# Side-chain swaps in a nanobody against an S4 domain protein

The target is a bacterial RNA-binding S4 domain-containing protein.

Target sequence: MNEVRIKDAYIKLDQALKLSGACDLGSDAKYAIQGGKVSVNGEVEERRGRKLHPGDCFSFDGHDYRIVGA

Starting nanobody, numbered sequentially along the chain: QVQLVESGGGLVQAGGSLRLSCAASGYTSSIDTMGWYRQAPGKERELVAGIISGDGYIYYADSVKGRFTISRDNAKNTVYLQMNSLKPEDTAVYYCAAITVYPRIKTYWGQGTQVTVSS

Structure prediction before any mutation:
């Protein structure tokens, strides 16, 4: 399980994909999410702006990530 | 399989307090995170508070900070939500949720408990 550490109360899903290194470019994150390739907490998420809080998990390309607070 | 049972909801006057309980049963060793969500009529379900099993990190929505406290009794596999200084805007069905990460990430939900705050 990879960890994505955030300073703020939440991070948007497309930002989390970039911050984690799962996607290098914002257009790659947009494409992955809107293409149904990303899951949040076990369910497919197609909204780029989905808010992720500490404790939320996302999955992409066979890798799992957890949001953690500062 | 994880099962979650909420209790403690009810009708309360504005400014009052309620304590919600969520008892987890089944394969509870797989739970990574537990939390409380709420859903008011016509609105999307929103995260209220959460607690991570490993490091005990706690998150609160801004709208409830300073009024609500999440806590956990590991011996009973139970999380609590102490709700103080309740407002009519807190009226919703409150759901307990558990996120498991093994073998796959999955969320389990309770059936919900109604909280109604009258002015």
């Amino acid at each position: 399980m990879n960890e994505v550490r955030i300073k703020d109360a939440y991070i948007k899903l497309d930002q989390a994909l970039k911050l984690s290194g799962a996607c290098d470019l914002g257009s790659d994150a947009k494409y992955a999410i809107q293409g149904g390739k990303v899951s949040v907490n076990g369910e497919v998420e197609e909204r780029r702006g989905r808010k992720l809080h500490p404790g939320d998990c996302f999955s992409f390309d066979g890798h799992d990530y957890r949001i953690v607070g500062a | 399989q994880v099962q979650l049972v909420e209790s403690g909801g009810g009708l309360v006057q504005a400014g009052g307090s309620l304590r919600l309980s969520c008892a987890a049963s089944g394969y509870t060793s797989s739970i990574d995170t537990m939390g409380w969500y709420r859903q008011a009529p016509g609105k999307e379900r929103e995260l209220v508070a959460g607690i991570i099993s490993g490091d005990g990190y706690i998150y609160y929505a801004d709208s409830v900070k300073g009024r609500f406290t999440i806590s956990r009794d590991n011996a009973k596999n139970t999380v609590y939500l102490q709700m103080n200084s309740l407002k009519p805007e807190d009226t919703a069905v409150y759901y307990c949720a558990a996120i498991t990460v093994y073998p796959r990430i999955k969320t389990y939900w309770g059936q919900g408990t109604q909280v109604t705050v009258s002015s």

All structures and changes in binding described here are computed predictions, not measurements.

## The CDR2 and CDR3 loops

Problem: What happens when the binder's Tyr59, in CDR2, is swapped to Phe?

Solution: Predicted binding is about the same, so the starting design remains the parent sequence, the best so far and the basis of the next candidate. Tyr59 rests against the target's Ala9, His53 and Pro54 and hydrogen-bonds to His53. Phe keeps the His53 and Pro54 packing but loses the hydrogen bond and the Ala9 contact, while the binder's Tyr57 leaves target Gly69. The ring seems to matter more than its hydroxyl.

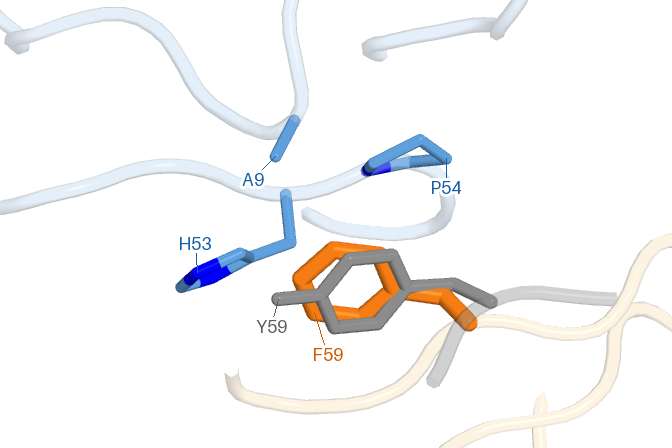
Tyr59 to Phe beside target Ala9, His53 and Pro54, with the old side chain gray, the new one orange and the target's residues blue. The close-ups each come from a single predicted structure, whose polar contacts are dashed; the description keeps to bonds found in a majority of the models.

Problem: How does a candidate with Lys106 to Val, in CDR3, fare?

Solution: It is predicted to bind about as well as the parent and is not kept. Lys and Val both only graze the target's Asn41, which may be why removing the charge matters little. The binder's Tyr59 also loses its contact with target Ala9.

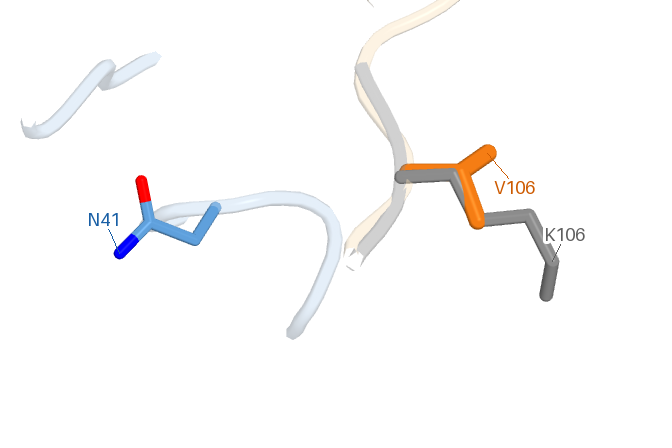
Lys106 to Val near target Asn41.

Problem: What is the effect of Ile52 to Ser, in CDR2?

Solution: The swap is predicted to weaken binding, so Ile stays. Ile52 lies against the target's Gly55, whereas the Ser candidate cannot be placed reliably on the target. Glycine leaves its backbone open to a neighbor, and a small polar side chain probably covers that flat patch poorly.

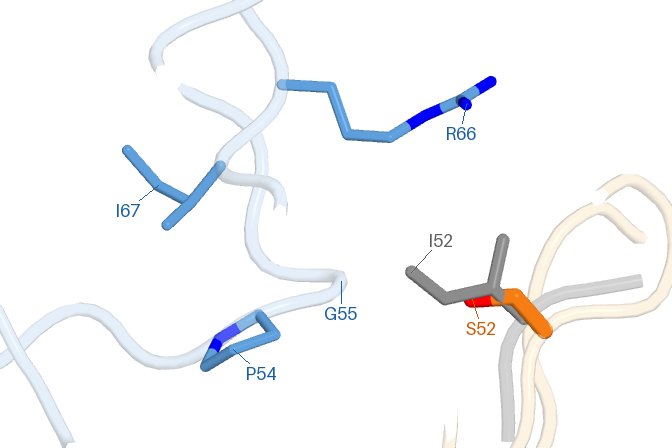
Ile52 to Ser, laid onto the parent's pose, with target Pro54, Gly55, Arg66 and Ile67.

Problem: What follows from swapping Ile99 to Leu, in CDR3?

Solution: This candidate is predicted to bind better and becomes the parent sequence. Both isomers pack against the target's Asn41, so the contacts alone do not explain the gain. Leu branches farther from the backbone, which may suit the space or the loop's shape.

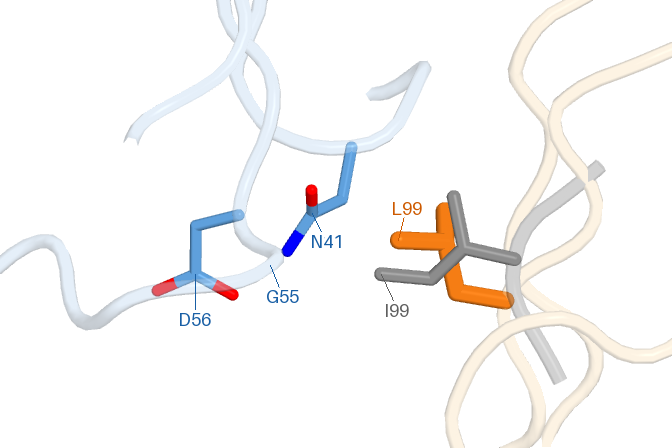
Ile99 to Leu with target Asn41, Gly55 and Asp56.

Problem: How does binding respond to Val101 to Leu, in the same loop?

Solution: The swap is predicted to strengthen binding, and Leu101 joins Leu99 in the parent sequence. Val only brushes the target's Cys57, while Leu lightly touches Arg66 as well. Its extra reach may add a little nonpolar cover, though the contacts remain faint.

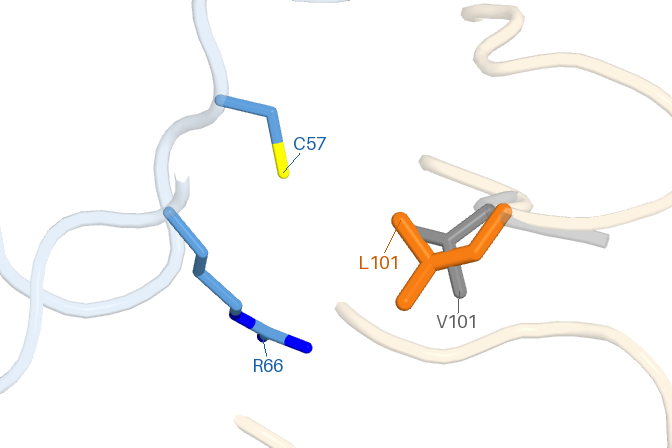
Val101 to Leu beside target Cys57 and Arg66.

## Around the target's Gly55 and Arg66

Problem: What does Thr33 to Arg, in CDR1, do?

Solution: The candidate is predicted to bind far worse and is set aside. Thr33 sits at the edge of the target's Gly55 and Arg66, and Arg instead forms a salt bridge with target Asp56. The cost of fitting a long, charged side chain near the target's own Arg66 may outweigh that pairing.

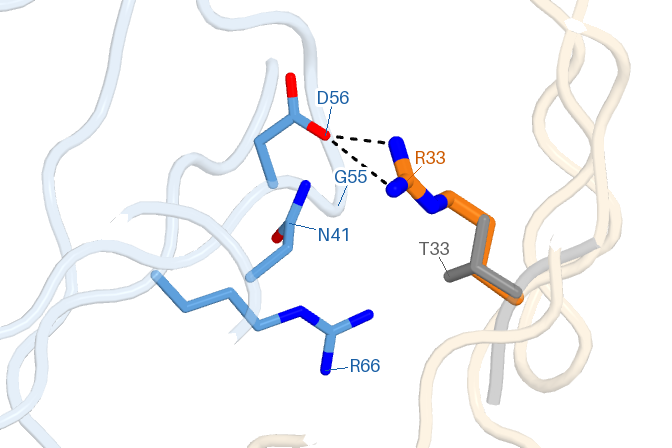
Thr33 to Arg with target Asn41, Gly55, Asp56 and Arg66.

Problem: How does Ile52 to Thr compare with the parent sequence?

Solution: It is predicted to weaken binding greatly, and Ile is retained. In this parent, Ile52 makes light contact with the target's Pro54, Gly55 and Arg66. With Thr, no dependable bound arrangement emerges. Thr branches as Ile does but is shorter and polar, so the Ser and Thr results together suggest a need for nonpolar bulk.

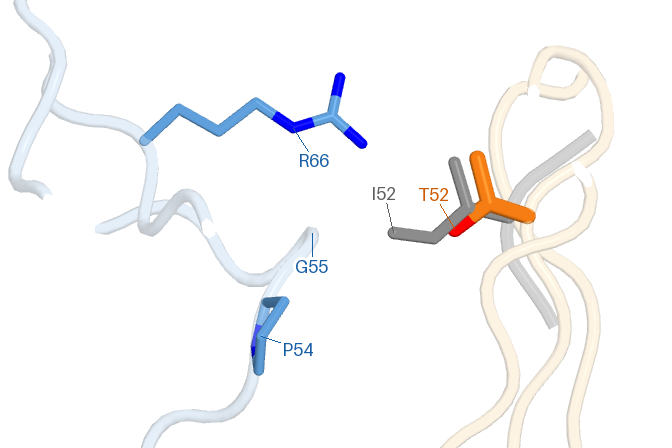
Ile52 to Thr, laid onto the parent's pose, with target Pro54, Gly55 and Arg66.

Problem: What comes of swapping Asp32 to Tyr, in CDR1?

Solution: This candidate is predicted to bind worse, leaving the parent unchanged. Asp32 forms a salt bridge with the target's Arg66, which Tyr trades for packing on Gly55 and Arg66. Elsewhere, the binder's Thr33 gains a hydrogen bond to the target's Gly55 backbone, and Tyr59 and Leu101 settle against target Pro54 and Met1, respectively. These additions apparently do not make up for the lost charge pair.

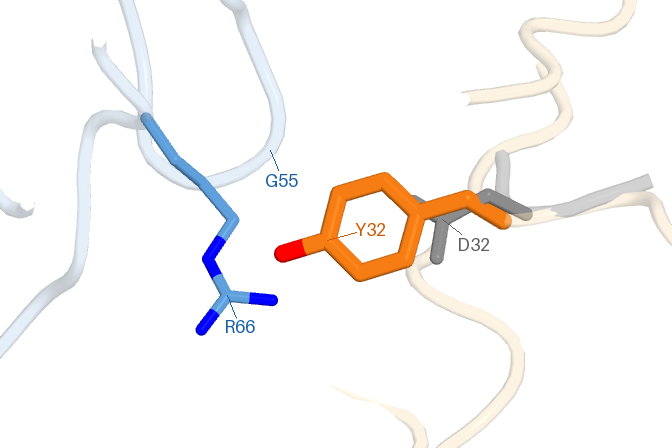
Asp32 to Tyr beside target Gly55 and Arg66.

Problem: What is the outcome of Leu101 to Glu?

Solution: The swap is predicted to weaken binding sharply and is dropped. Leu101 skims the target's Cys57 and Arg66, while the Glu candidate has no trustworthy placement. An acid might in principle pair with Arg66, but the binder's Asp32 already does so, and a charge beside Cys57 may be costly to strip of water.

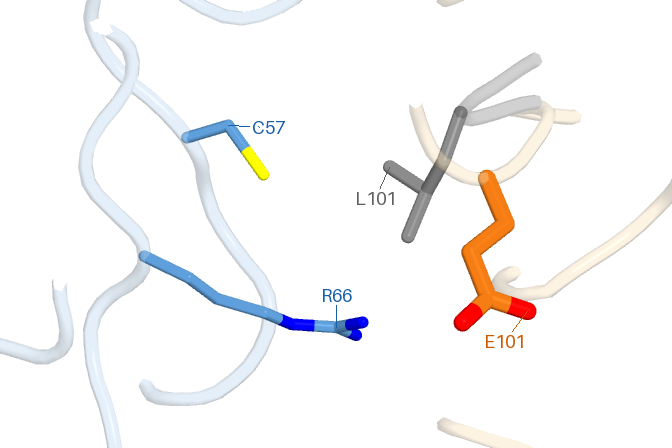
Leu101 to Glu, laid onto the parent's pose, with target Cys57 and Arg66.

## The central stretch of CDR3

Problem: How does a candidate with Thr100 to Val perform?

Solution: It is predicted to bind better, and Val100 is carried forward with Leu99 and Leu101. Neither Thr nor Val touches the target consistently, so the contacts offer no explanation. Replacing a hydroxyl with a methyl group may affect how the loop holds the leucines on either side.

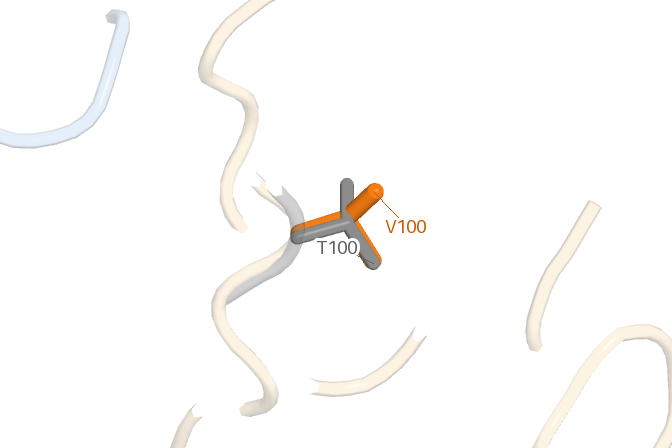
Thr100 to Val, with no target residue close enough to be drawn.

Problem: With Val100 in place, what does Leu99 to Ile do?

Solution: Returning to Ile is predicted to weaken binding, so Leu remains. Either residue packs against the target's Asn41, and the candidate even adds contact between the binder's Ile52 and target Pro54. The result agrees with the earlier comparison of these isomers and suggests a preference for Leu's shape.

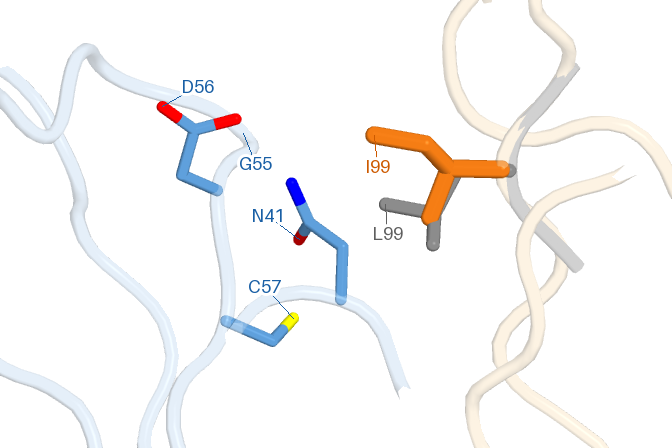
Leu99 to Ile with target Asn41, Gly55, Asp56 and Cys57.

Problem: What about Leu99 to Arg?

Solution: The candidate is predicted to bind far worse and is not adopted. Arg keeps Leu's packing on the target's Asn41 and adds hydrogen bonds to Asn41 and the Gly55 backbone, plus a salt bridge with Asp56. In CDR2, Tyr57 gains contact with target Gly69, and Tyr59 packs on target Pro54 and hydrogen-bonds to its backbone.

However, the binder's Glu44 and Ile105 lose their packing on target Arg47 and Met1, respectively, and the backbone hydrogen bond between binder Thr107 and target Asn41 disappears. Making room for Arg seems to shift the binder at the expense of existing contacts.

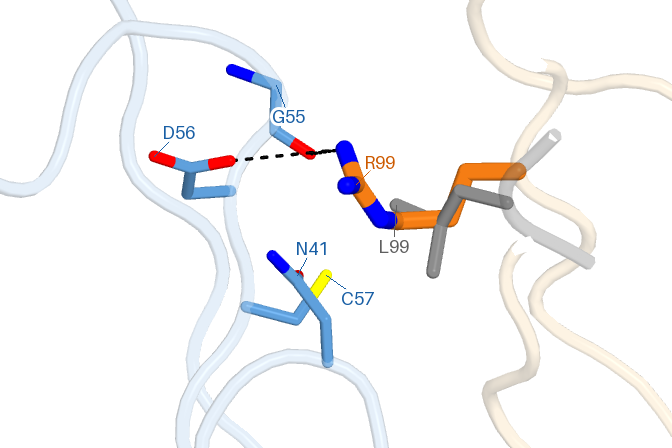
Leu99 to Arg with target Asn41, Gly55, Asp56 and Cys57.

Problem: How does Leu101 to Met affect the interaction?

Solution: Met is predicted to weaken binding, and the parent keeps Leu. It packs more fully on the target's Cys57, where Leu only brushes Cys57 and Arg66, so closer contact does not account for the result. Met's flexibility may be a cost. Given the Val and Glu results too, this position appears to suit a branched nonpolar side chain of Leu's length.

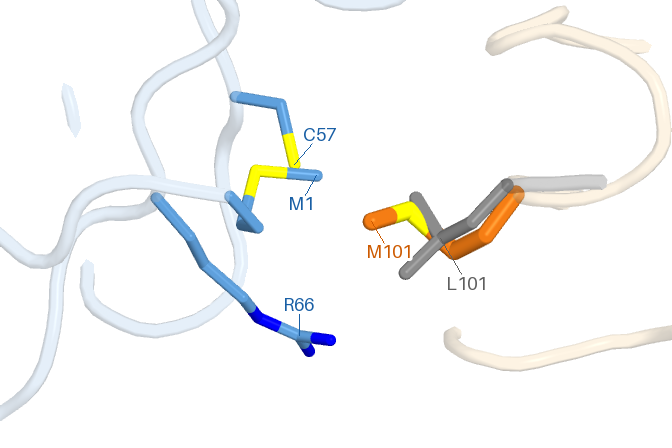
Leu101 to Met with target Met1, Cys57 and Arg66.

## The Pro54 and Asn41 patches of the target

Problem: What results from Ile52 to Met, in CDR2?

Solution: This candidate is predicted to bind worse, so Ile52 stays. Ile packs against the target's Gly55, whereas Met merely grazes Gly55 and Arg66, although the binder's Leu101 gains contact with target Met1. Nonpolar character alone seems insufficient, and Ile's compact, branched shape probably matters too.

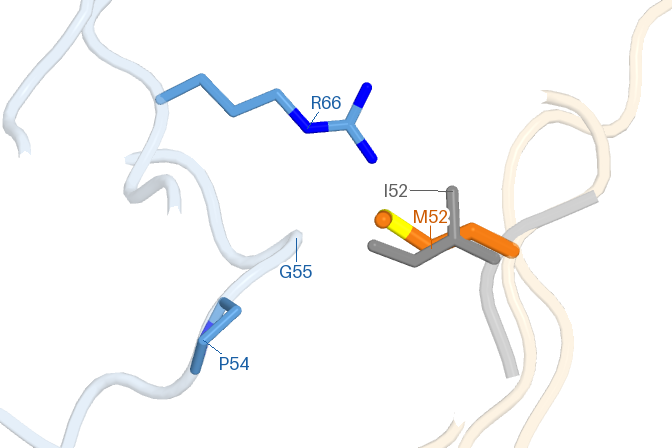
Ile52 to Met beside target Pro54, Gly55 and Arg66.

Problem: What does the neighboring swap, Ser53 to Leu, do?

Solution: It is predicted to strengthen binding, and Leu53 enters the parent sequence. Neither side chain has a lasting contact with the target, so the interface does not reveal why. An indirect effect on the shape of CDR2 is possible.

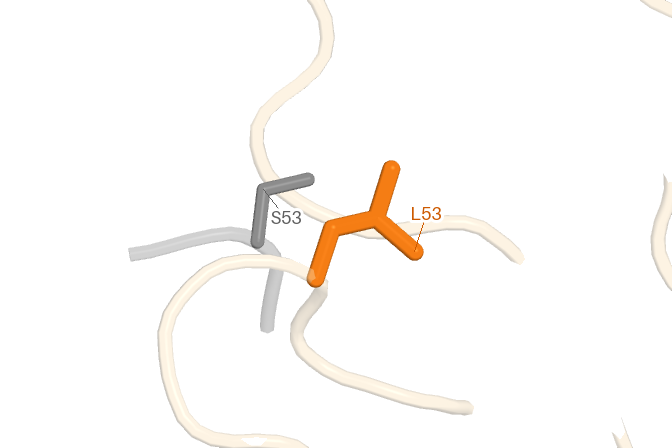
Ser53 to Leu, with no target residue close enough to be drawn.

Problem: In the parent that now carries Leu53, how does Leu99 to Ile fare?

Solution: The Ile candidate is again predicted to bind worse, and Leu is kept. Both residues still rest on the target's Asn41. The contacts do not distinguish them, but the preference holds in each background tested.

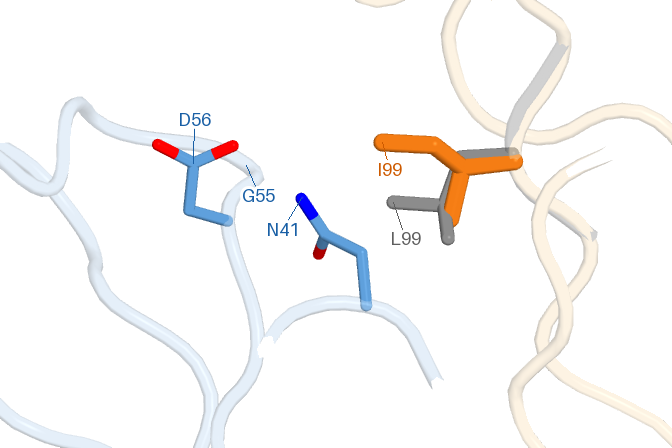
Leu99 to Ile with target Asn41, Gly55 and Asp56.

Problem: What happens with Tyr57 to Arg, in CDR2?

Solution: The swap is predicted to weaken binding severely and is discarded. Tyr57 packs against the target's Pro54, while Arg makes only glancing contact with Pro54 and Gly69. The binder's Thr33 gains a hydrogen bond to target Arg66 and Tyr59 packs on target Pro54, but framework Trp109 loses its packing on target Glu43. Aromatic rings pair well with proline, and a flexible, charged chain is probably a poor substitute.

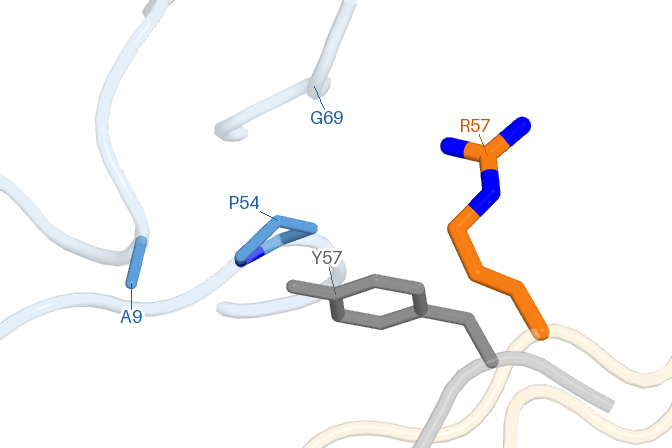
Tyr57 to Arg with target Ala9, Pro54 and Gly69.

Problem: What is the effect of Thr107 to Arg, in CDR3?

Solution: The candidate is predicted to bind far worse, and the parent stands. Thr107 hydrogen-bonds to the backbone of the target's Asn41, whereas Arg only packs against that residue. The binder's Trp109 also loses its hydrogen bond and packing with target Glu43, although Thr33 gains a hydrogen bond to target Arg66. The short Thr likely allows a close approach that Arg disrupts.

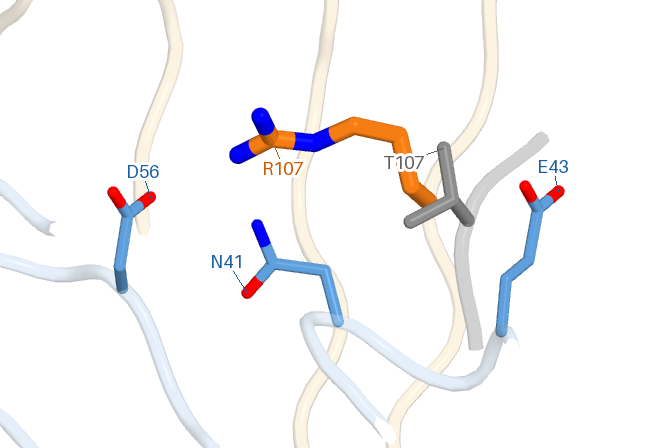
Thr107 to Arg with target Asn41, Glu43 and Asp56.

## The interface as a whole

The best design carries Ser53 to Leu, Ile99 to Leu, Thr100 to Val and Val101 to Leu. It is predicted to bind far better than the starting nanobody, and its interface is modelled with confidence.

Final sequence: QVQLVESGGGLVQAGGSLRLSCAASGYTSSIDTMGWYRQAPGKERELVAGIILGDGYIYYADSVKGRFTISRDNAKNTVYLQMNSLKPEDTAVYYCAALVLYPRIKTYWGQGTQVTVSS

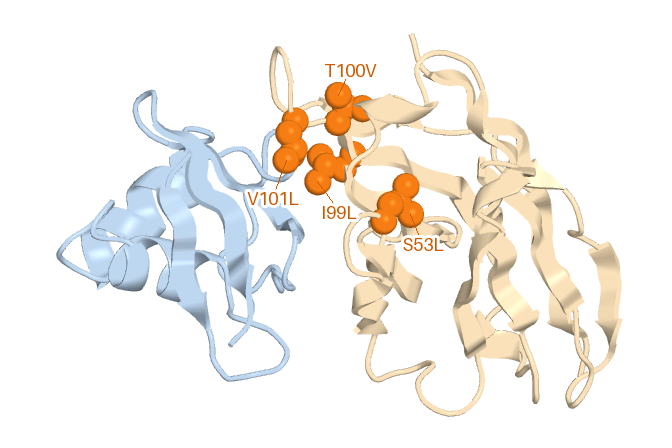
The final complex, with the target pale blue, the binder pale orange and the side chains that differ from the start as orange spheres.

The predictions favor well-fitting nonpolar packing supported by a few polar contacts. In CDR2, they favor Ile52 over the target's Gly55, Tyr57 against its Pro54, and an aromatic ring at position 59, Tyr or Phe, against its His53. In CDR3, they favor Leu99 on the target's Asn41, the small hydrogen-bonding Thr107 at the backbone of that residue, and Leu101 near the target's Cys57. In CDR1, they favor the acidic Asp32 opposite the target's Arg66. Binder Leu53 and Val100 are also preferred, despite lacking steady target contact.

Other modelled contacts involve binder positions that are never varied, so their needs remain untested. Ile105 packs on the target's Met1, Asn41, Cys57 and Asp64. From the framework, Leu47 meets target His53, Asp62 forms a salt bridge with target Lys51, and Trp109 packs on and hydrogen-bonds to target Glu43.

The predictions disfavor Arg at binder positions 33, 57, 99 and 107, even where it reaches the target's Asp56. They also argue against Tyr at 32, small polar residues at 52, Ile at 99, Glu at 101, and the flexible Met at either 52 or 101. On this surface, they favor a side chain that fits and preserves the surrounding contacts over one that simply makes more of its own.